A binder for the PGDYG protein has a mixed chemical problem to solve. The site sets acidic and basic side chains among aromatic rings and exposed aliphatic groups, so a partner must cover nonpolar surface while accommodating the charges beside it.

Target sequence: MLELKDLDLREDAQAGRYVKDETVQVAFAAESGALMSLEGANRYERGDALISSATGERWVVSRERFDAKYLPAEAGLAHGVDGAYRNRPSVVLARRMDEAFRIARSAAGDVLQGEAGDWVMQYAPGDYGVTQAQRFARVYRPAE

Starting binder, a 64-residue minibinder with three helices: QSYEEALDAFKKRLVDGEPGAQRLLNAFLDRMADELPMAEVIEYFKNFLKALRKARKAKAKAKR

Computed backbone of the complex, before any changes:
Amino acid sequence: MLELKDLDLREDAQAGRYVKDETVQVAFAAESGALMSLEGANRYERGDALISSATGERWVVSRERFDAKYLPAEAGLAHGVDGAYRNRPSVVLARRMDEAFRIARSAAGDVLQGEAGDWVMQYAPGDYGVTQAQRFARVYRPAE
Amino acid sequence: QSYEEALDAFKKRLVDGEPGAQRLLNAFLDRMADELPMAEVIEYFKNFLKALRKARKAKAKAKR
Repeated sequence: MLELKDLDLREDAQAGRYVKDETVQVAFAAESGALMSLEGANRYERGDALISSATGERWVVSRERFDAKYLPAEAGLAHGVDGAYRNRPSVVLARRMDEAFRIARSAAGDVLQGEAGDWVMQYAPGDYGVTQAQRFARVYRPAE
Repeated sequence: QSYEEALDAFKKRLVDGEPGAQRLLNAFLDRMADELPMAEVIEYFKNFLKALRKARKAKAKAKR
């Protein structure tokens, strides 16, 4: 298990610049309710964005956060109308790892870990994540 | 459900040793990074790590 200490992908020659390019289907809630997502049952209120991914995953984003972070992905689709949307492009730094690893932090230790082929993500200095190989290939593309 | 509630649920899953909890947490954090300002994500994660460490320590103590 490789331990990544003092991680900073800005200084890593094997890191690249990527953007998330994932199209999702959105329905704006007509009334309060609940749906099942990967984190468990999520309650929502009228007006919340109810999102479905191409792989069938579902989640809820409040209308305010949705408006700040999503763009229509269909020609002529007005923002706030049910349809296809995508995230606003935001560049992240990422590196594919050839062996199992964990990101060393002062706190929980093993919480951020991945298998060989998985990607280390740096959304900002101090803001790290791990993306599975299959998911990265599906939803991220080179920024340049 | 709030990001705090979701993270608390992941904490419990990790402490209980639920298979696949790590990969689901990774996916959830990727979504948070995409949806929230950086300062908020960092603060949620700091609080989550504190809570996780405390819960793991308590579980280890209970097994003595």

Every structure and outcome here is computed, and none rests on a binding measurement. Each step makes one edit to the binder and compares the variant with the parent, the best design up to that point.

Step 1. What happens when aspartate 34, in the binder's second helix, changes to serine?

Result: The variant is far more likely to bind, by the model. Asp34 forms a salt bridge with target Lys20 and a hydrogen bond with target Asn87. Serine gives up Asn87 and hydrogen-bonds to Lys20, while binder Asp30 gains contact with target Tyr140. Since Asp30 already pairs with Lys20, a second carboxylate nearby may cost more in repulsion and desolvation than it returns. Ser34 is carried forward.

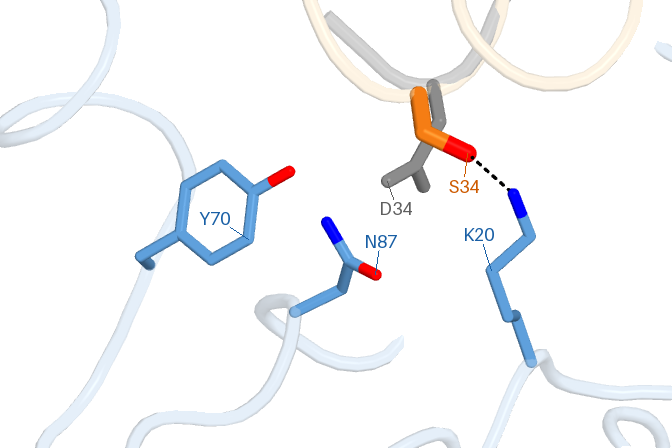
Aspartate 34 to serine beside target Lys20, Tyr70 and Asn87, with the old side chain gray, the new one orange and target residues blue. Throughout, dashed lines are the polar contacts of just the one model drawn; a bond that most other predictions lack is treated as absent in the text.

Step 2. How does glutamine 1 to serine, at the binder's amino terminus, fare?

Result: By the model, binding becomes more likely. Gln1 only grazes target Arg65, and serine has no lasting contact with the target. Elsewhere, binder Phe45 loses contact with target Arg105. These changes do not explain the gain. Ser1 joins Ser34 in the parent.

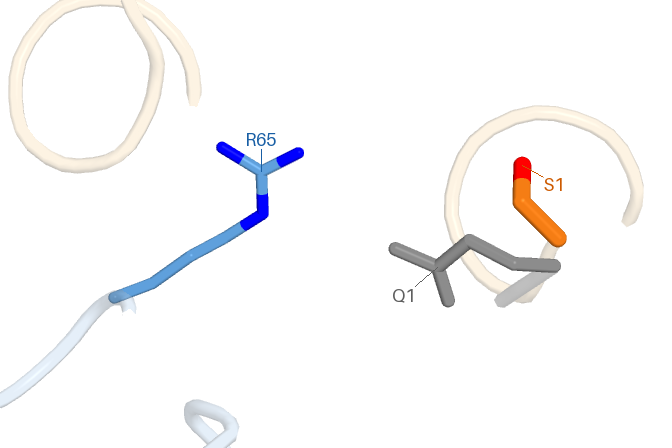
Glutamine 1 to serine, shown with target Arg65.

Step 3. What follows from changing leucine 49 to phenylalanine in the third helix?

Result: The model rates this variant more likely to bind. Leu49 rests against target Val111, whereas the phenyl ring reaches both Val111 and Leu112. Other contacts rearrange: binder Phe45 leaves Leu112, and binder Met38 and Ile42 pick up target Tyr123 and Ala124, respectively. The larger side chain plausibly covers this nonpolar patch better. Phe49 is kept.

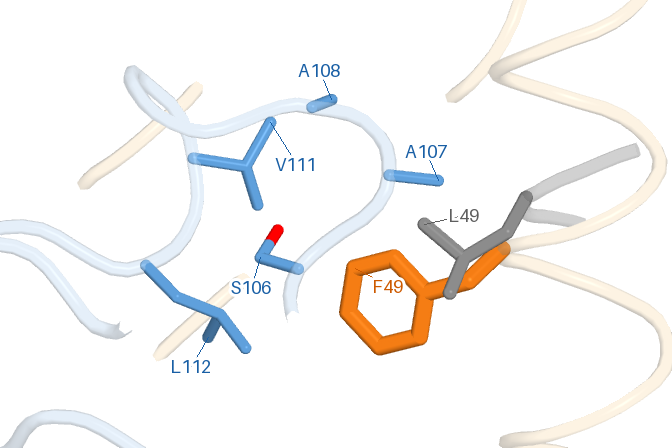
Leucine 49 to phenylalanine, with target Ala107, Val111 and Leu112.

Step 4. In the same helix, what is the effect of methionine 38 to tyrosine?

Result: The design is less likely to bind, by the model. Met38 lies against target Tyr123 and Ala124. Tyrosine keeps Ala124, adds target Asp127 and hydrogen-bonds to the backbone of target Pro125, but both it and binder Asp30 lose their packing against Tyr123. A flexible chain may fit beside that ring better than a rigid phenol does. Met38 stays.

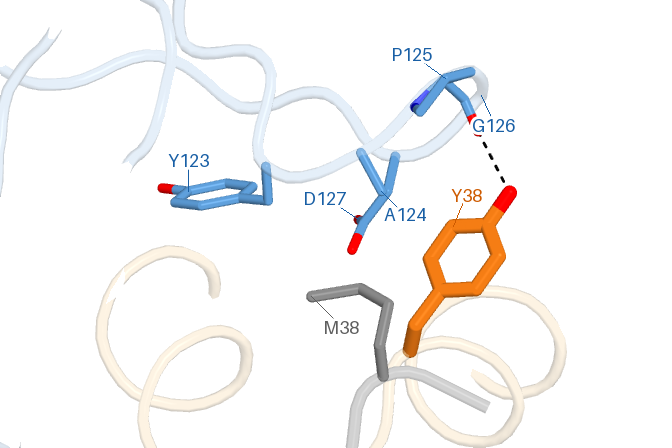
Methionine 38 to tyrosine, with the target stretch from Tyr123 to Asp127.

Step 5. What does phenylalanine 28 to alanine do in the second helix?

Result: Binding is far less likely in the model. Phe28 covers target Leu38 and Glu39, while alanine merely brushes Glu39. Binder Phe10 also loses Leu38. A methyl group probably leaves unfilled the space that the ring occupies against this target loop. The parent keeps Phe28.

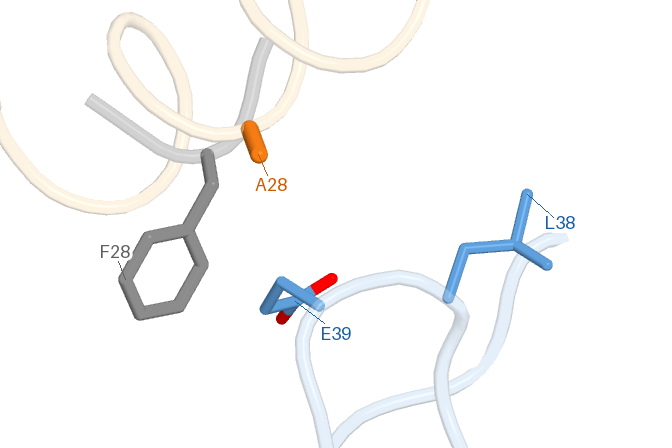
Phenylalanine 28 to alanine, with target Leu38 and Glu39.

Step 6. How does a charge reversal in the first helix, glutamate 5 to lysine, turn out?

Result: The variant is about as likely to bind as the parent, by the model. Neither side chain holds a steady contact with the target, which may be why the sign of the charge matters so little here. The edit is not retained.

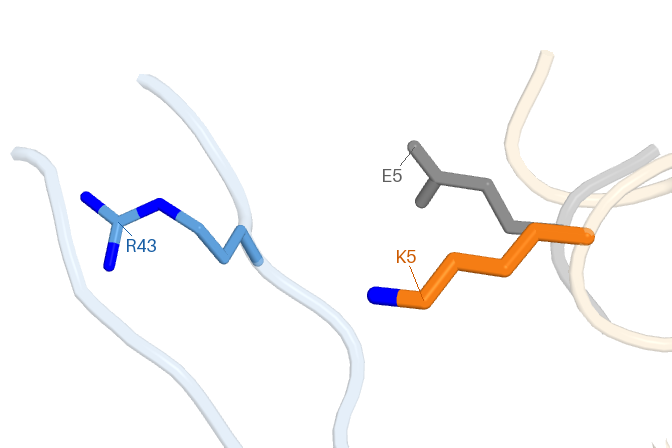
Glutamate 5 to lysine, shown with target Arg43.

Step 7. What comes of arginine 56 to lysine in the third helix?

Result: The modelled likelihood of binding is essentially unchanged. Arg56 forms a salt bridge with target Asp110, whereas lysine only skims target Ala108, Asp110 and Val111. The bridge seems to contribute little, as is common for ion pairs that compete with water. Arg56 remains.

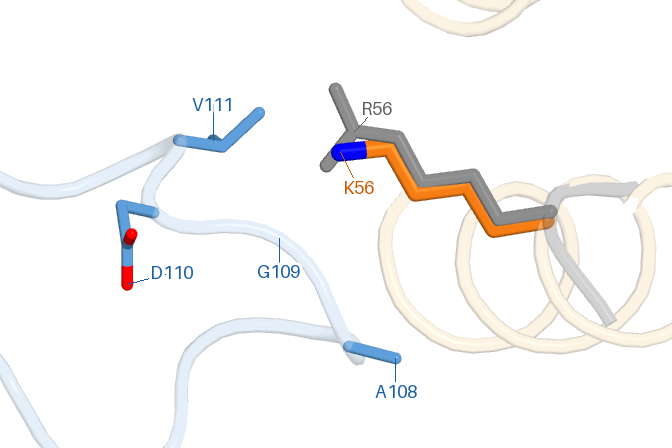
Arginine 56 to lysine, with target Ala108, Asp110 and Val111.

Step 8. How does leucine 24 to isoleucine, in the second helix, compare with the parent?

Result: The model finds the two about equally likely to bind. Both isomers touch target Leu38. Binder Phe10 and Phe28 lose their contacts with that leucine, and binder Ala27 gains one with target Arg135, so the packing appears able to adjust at little cost. Leu24 stays.

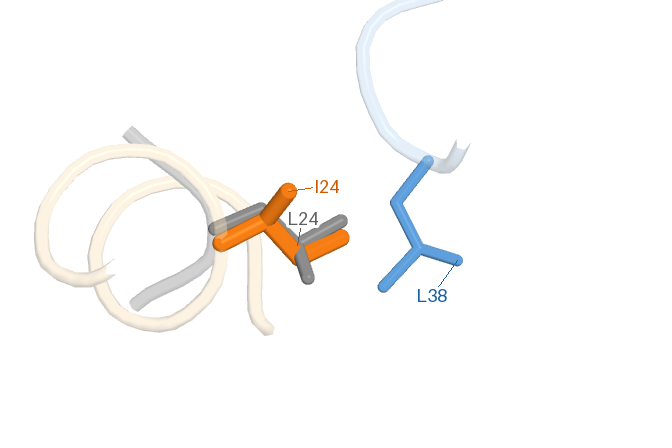
Leucine 24 to isoleucine, beside target Leu38.

Step 9. What happens when aspartate 30, in the second helix, changes to leucine?

Result: By the model, the variant is far less likely to bind. Asp30 forms salt bridges with target Lys20 and Arg135 and hydrogen bonds with target Tyr123 and Tyr140. The leucine variant cannot be placed reliably on the target, so its contacts are unknown. Leucine has a similar branched shape but no charge or polar side-chain atoms, and presumably leaves this polar cluster without a partner. Asp30 is retained.

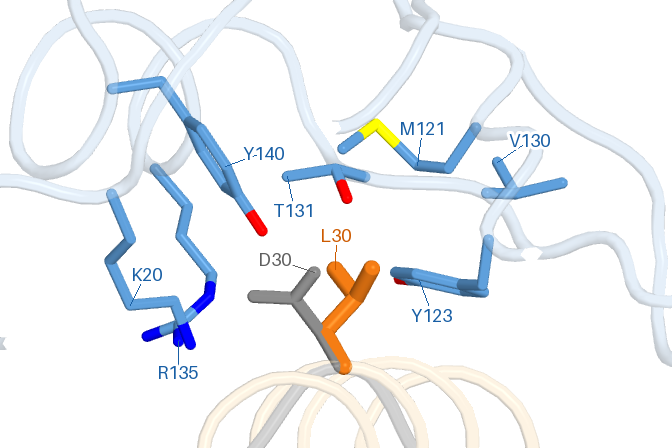
Aspartate 30 to leucine, laid onto the parent's pose, with target Lys20, Tyr123, Arg135 and Tyr140.

Step 10. What is the effect of aspartate 30 to glutamate?

Result: Binding is about as likely as before, by the model. Glutamate preserves the salt bridges to target Lys20 and Arg135 and the hydrogen bond to target Tyr140, though not the one to target Tyr123. Set beside the leucine result, this suggests that the carboxylate matters more than the exact length of its tether. The parent keeps aspartate.

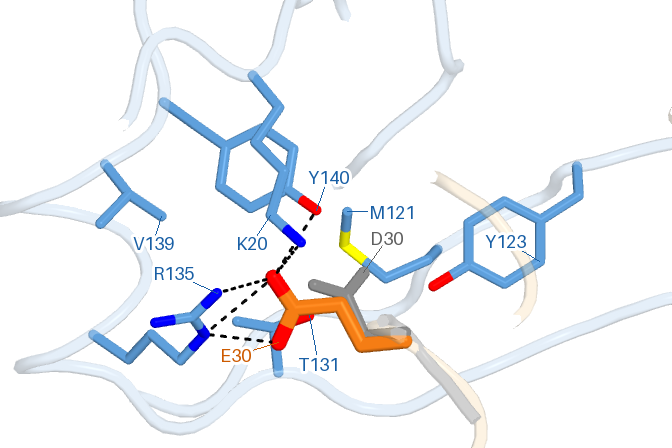
Aspartate 30 to glutamate, with target Lys20, Tyr123, Arg135 and Tyr140.

Step 11. One position along the helix, how does arginine 31 to lysine fare?

Result: The model makes this design far less likely to bind. Arg31 bridges target Glu39 and Glu57 and lies against target Trp59. With lysine, no dependable arrangement of the complex emerges. Positive charge alone appears insufficient: a flat guanidinium can span two carboxylates and rest on an aromatic ring in a way that a compact ammonium group probably cannot. Arg31 stays.

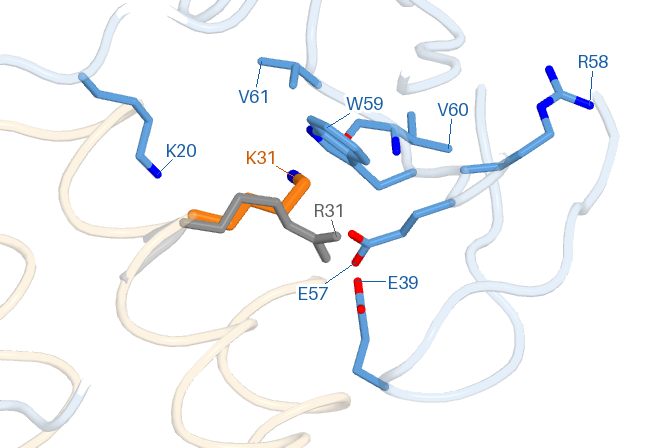
Arginine 31 to lysine, overlaid on the parent's pose, with target Glu39, Glu57 and Trp59.

Step 12. What does phenylalanine 10 to tyrosine do in the first helix?

Result: It leaves the modelled likelihood of binding about level. Phe10 contacts target Leu38 and Glu39, while tyrosine keeps only Glu39. Binder Leu24 and Phe28 also lose Leu38, and binder Gln22 and Ala27 gain target Gln113 and Arg135, respectively. As in step 8, individual contacts with Leu38 seem replaceable. Phe10 remains.

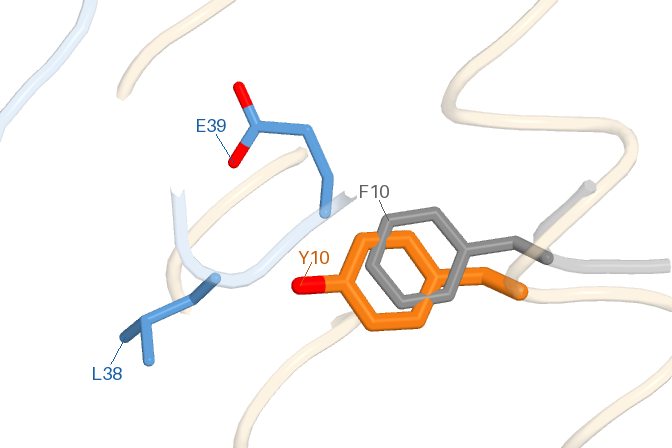
Phenylalanine 10 to tyrosine, with target Leu38 and Glu39.

Step 13. What follows from glutamine 22 to tryptophan in the second helix?

Result: This variant is less likely to bind, by the model. Gln22 hydrogen-bonds to the backbone of target Val111, and tryptophan replaces that bond with packing against the same residue. The bond also disappears in step 8 without penalty, so the bulk of the indole may be part of the cost. The edit is dropped.

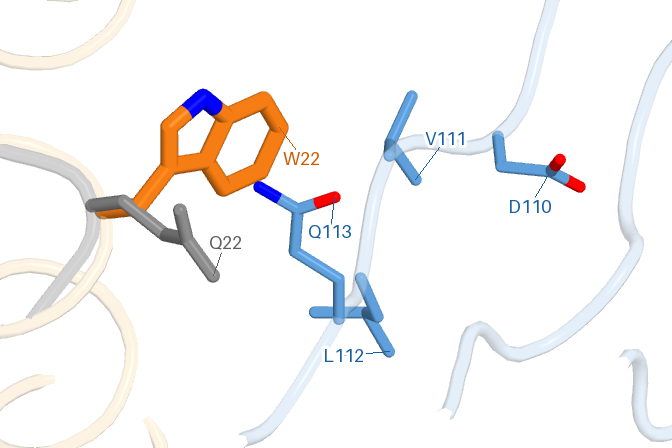
Glutamine 22 to tryptophan, with target Asp110, Val111, Leu112 and Gln113.

Step 14. How does isoleucine 42 to valine, in the third helix, turn out?

Result: The model sees no real change in how likely binding is. Ile42 touches target Ala124 and Asp127, and valine, one carbon smaller, reaches only Asp127. The contact with Ala124 appears dispensable at this position. Ile42 stays.

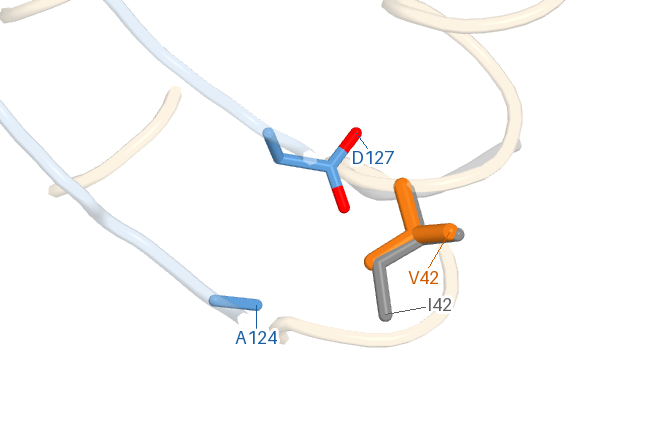
Isoleucine 42 to valine, with target Ala124 and Asp127.

Step 15. What comes of isoleucine 42 to alanine?

Result: Variant and parent are about equally likely to bind, by the model. Alanine loses target Ala124 and scarcely reaches target Asp127, while binder Phe49 gains contact with target Arg105. Together with valine, it suggests that side-chain size here counts for little over this range. The parent is unchanged.

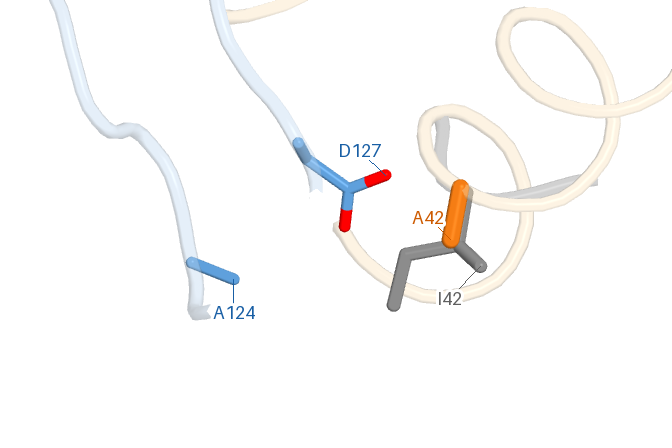
Isoleucine 42 to alanine, with target Ala124 and Asp127.

Step 16. Back in the second helix, what is the effect of phenylalanine 28 to lysine?

Result: Binding becomes far less likely, by the model. Lysine touches target Glu39 but forms no salt bridge with it, and lacks the ring's contact with target Leu38. The binder shifts on the target, and its Asp30 and Met38 lose packing against target Tyr123 and Ala124, respectively. A flexible, charged chain seems a poor substitute for a broad ring, even beside an acid. Phe28 is retained.

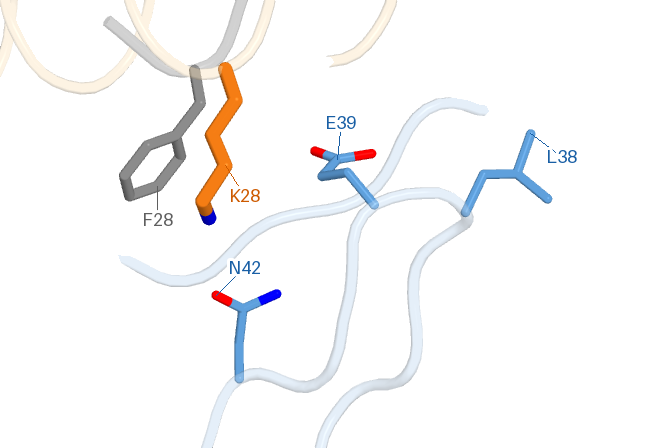
Phenylalanine 28 to lysine, with target Leu38, Glu39 and Asn42.

Step 17. How does phenylalanine 28 to tyrosine fare?

Result: By the model, the design is about as likely to bind as its parent. Tyrosine covers target Leu38 and Glu39 as phenylalanine does. With alanine and lysine both strongly disfavored, the likely requirement is an aromatic ring. Because steps 8 and 12 tolerate losing this residue's contact with Leu38, the ring may also support the binder's own packing. Phe28 stays.

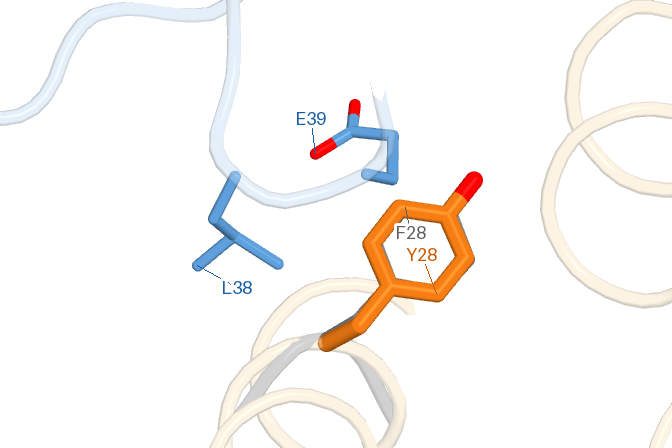
Phenylalanine 28 to tyrosine, with target Leu38 and Glu39.

Step 18. What happens when leucine 36, in the loop between the second and third helices, changes to aspartate?

Result: The variant is far less likely to bind, by the model. Leu36 lies against target Arg65, and aspartate keeps that contact and adds a salt bridge. However, binder Asp30 loses its backbone hydrogen bond to target Lys20, and binder Ile42 and Phe45 lose target Ala124 and Tyr123, respectively. The new charge may be costly to desolvate or may unsettle the turn between the helices. Leu36 is kept.

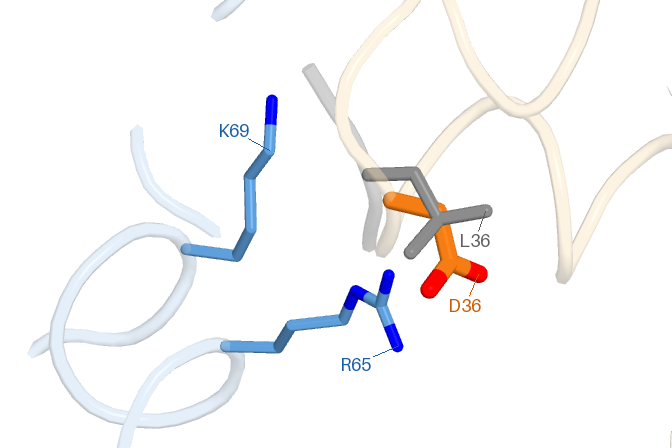
Leucine 36 to aspartate, with target Arg65 and Lys69.

The best design in the series is the parent from step 3, which combines aspartate 34 to serine, glutamine 1 to serine and leucine 49 to phenylalanine. By the model, it is far more likely to bind than the starting design, and its interface is predicted with confidence.

Final sequence: SSYEEALDAFKKRLVDGEPGAQRLLNAFLDRMASELPMAEVIEYFKNFFKALRKARKAKAKAKR

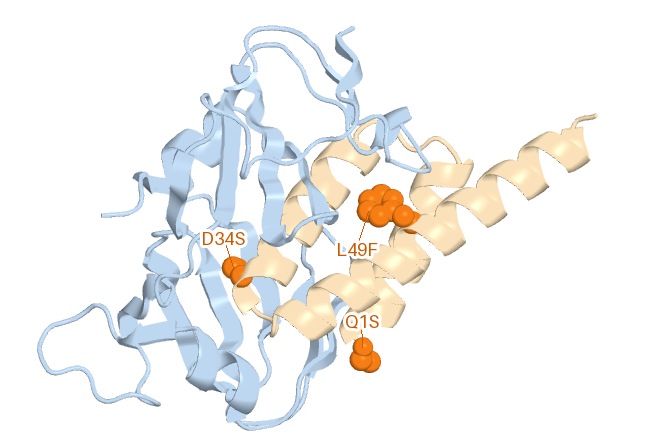
The whole final complex, with the target pale blue, the binder pale orange and the side chains that differ from the start, Ser1, Ser34 and Phe49, as orange spheres.

The predictions favor a binder whose second helix carries the interface. They call for a carboxylate at position 30, either aspartate or glutamate, facing target Lys20 and Arg135. At 31 they call for arginine, which meets target Glu39, Glu57 and Trp59, and at 28 for an aromatic ring beside target Leu38 and Glu39. At 34, a small neutral serine is strongly preferred to aspartate.

Around that core, the predictions favor phenylalanine at binder position 49 over target Val111 and Leu112, leucine at 36, methionine at 38 and glutamine at 22. Serine at 1 helps for reasons the contacts do not reveal. Binder positions 5, 10, 24, 42 and 56 tolerate the substitutions tried, without gaining from them.

The changes most to avoid, by the model, are removing the charge at binder position 30, exchanging arginine for lysine at 31, removing the ring at 28 and placing aspartate at 36. Tryptophan at 22 and tyrosine at 38 carry smaller but clear predicted costs. An extra salt bridge is no guarantee of improvement on this target: at both 34 and 36, the predictions prefer the side chain that does without one.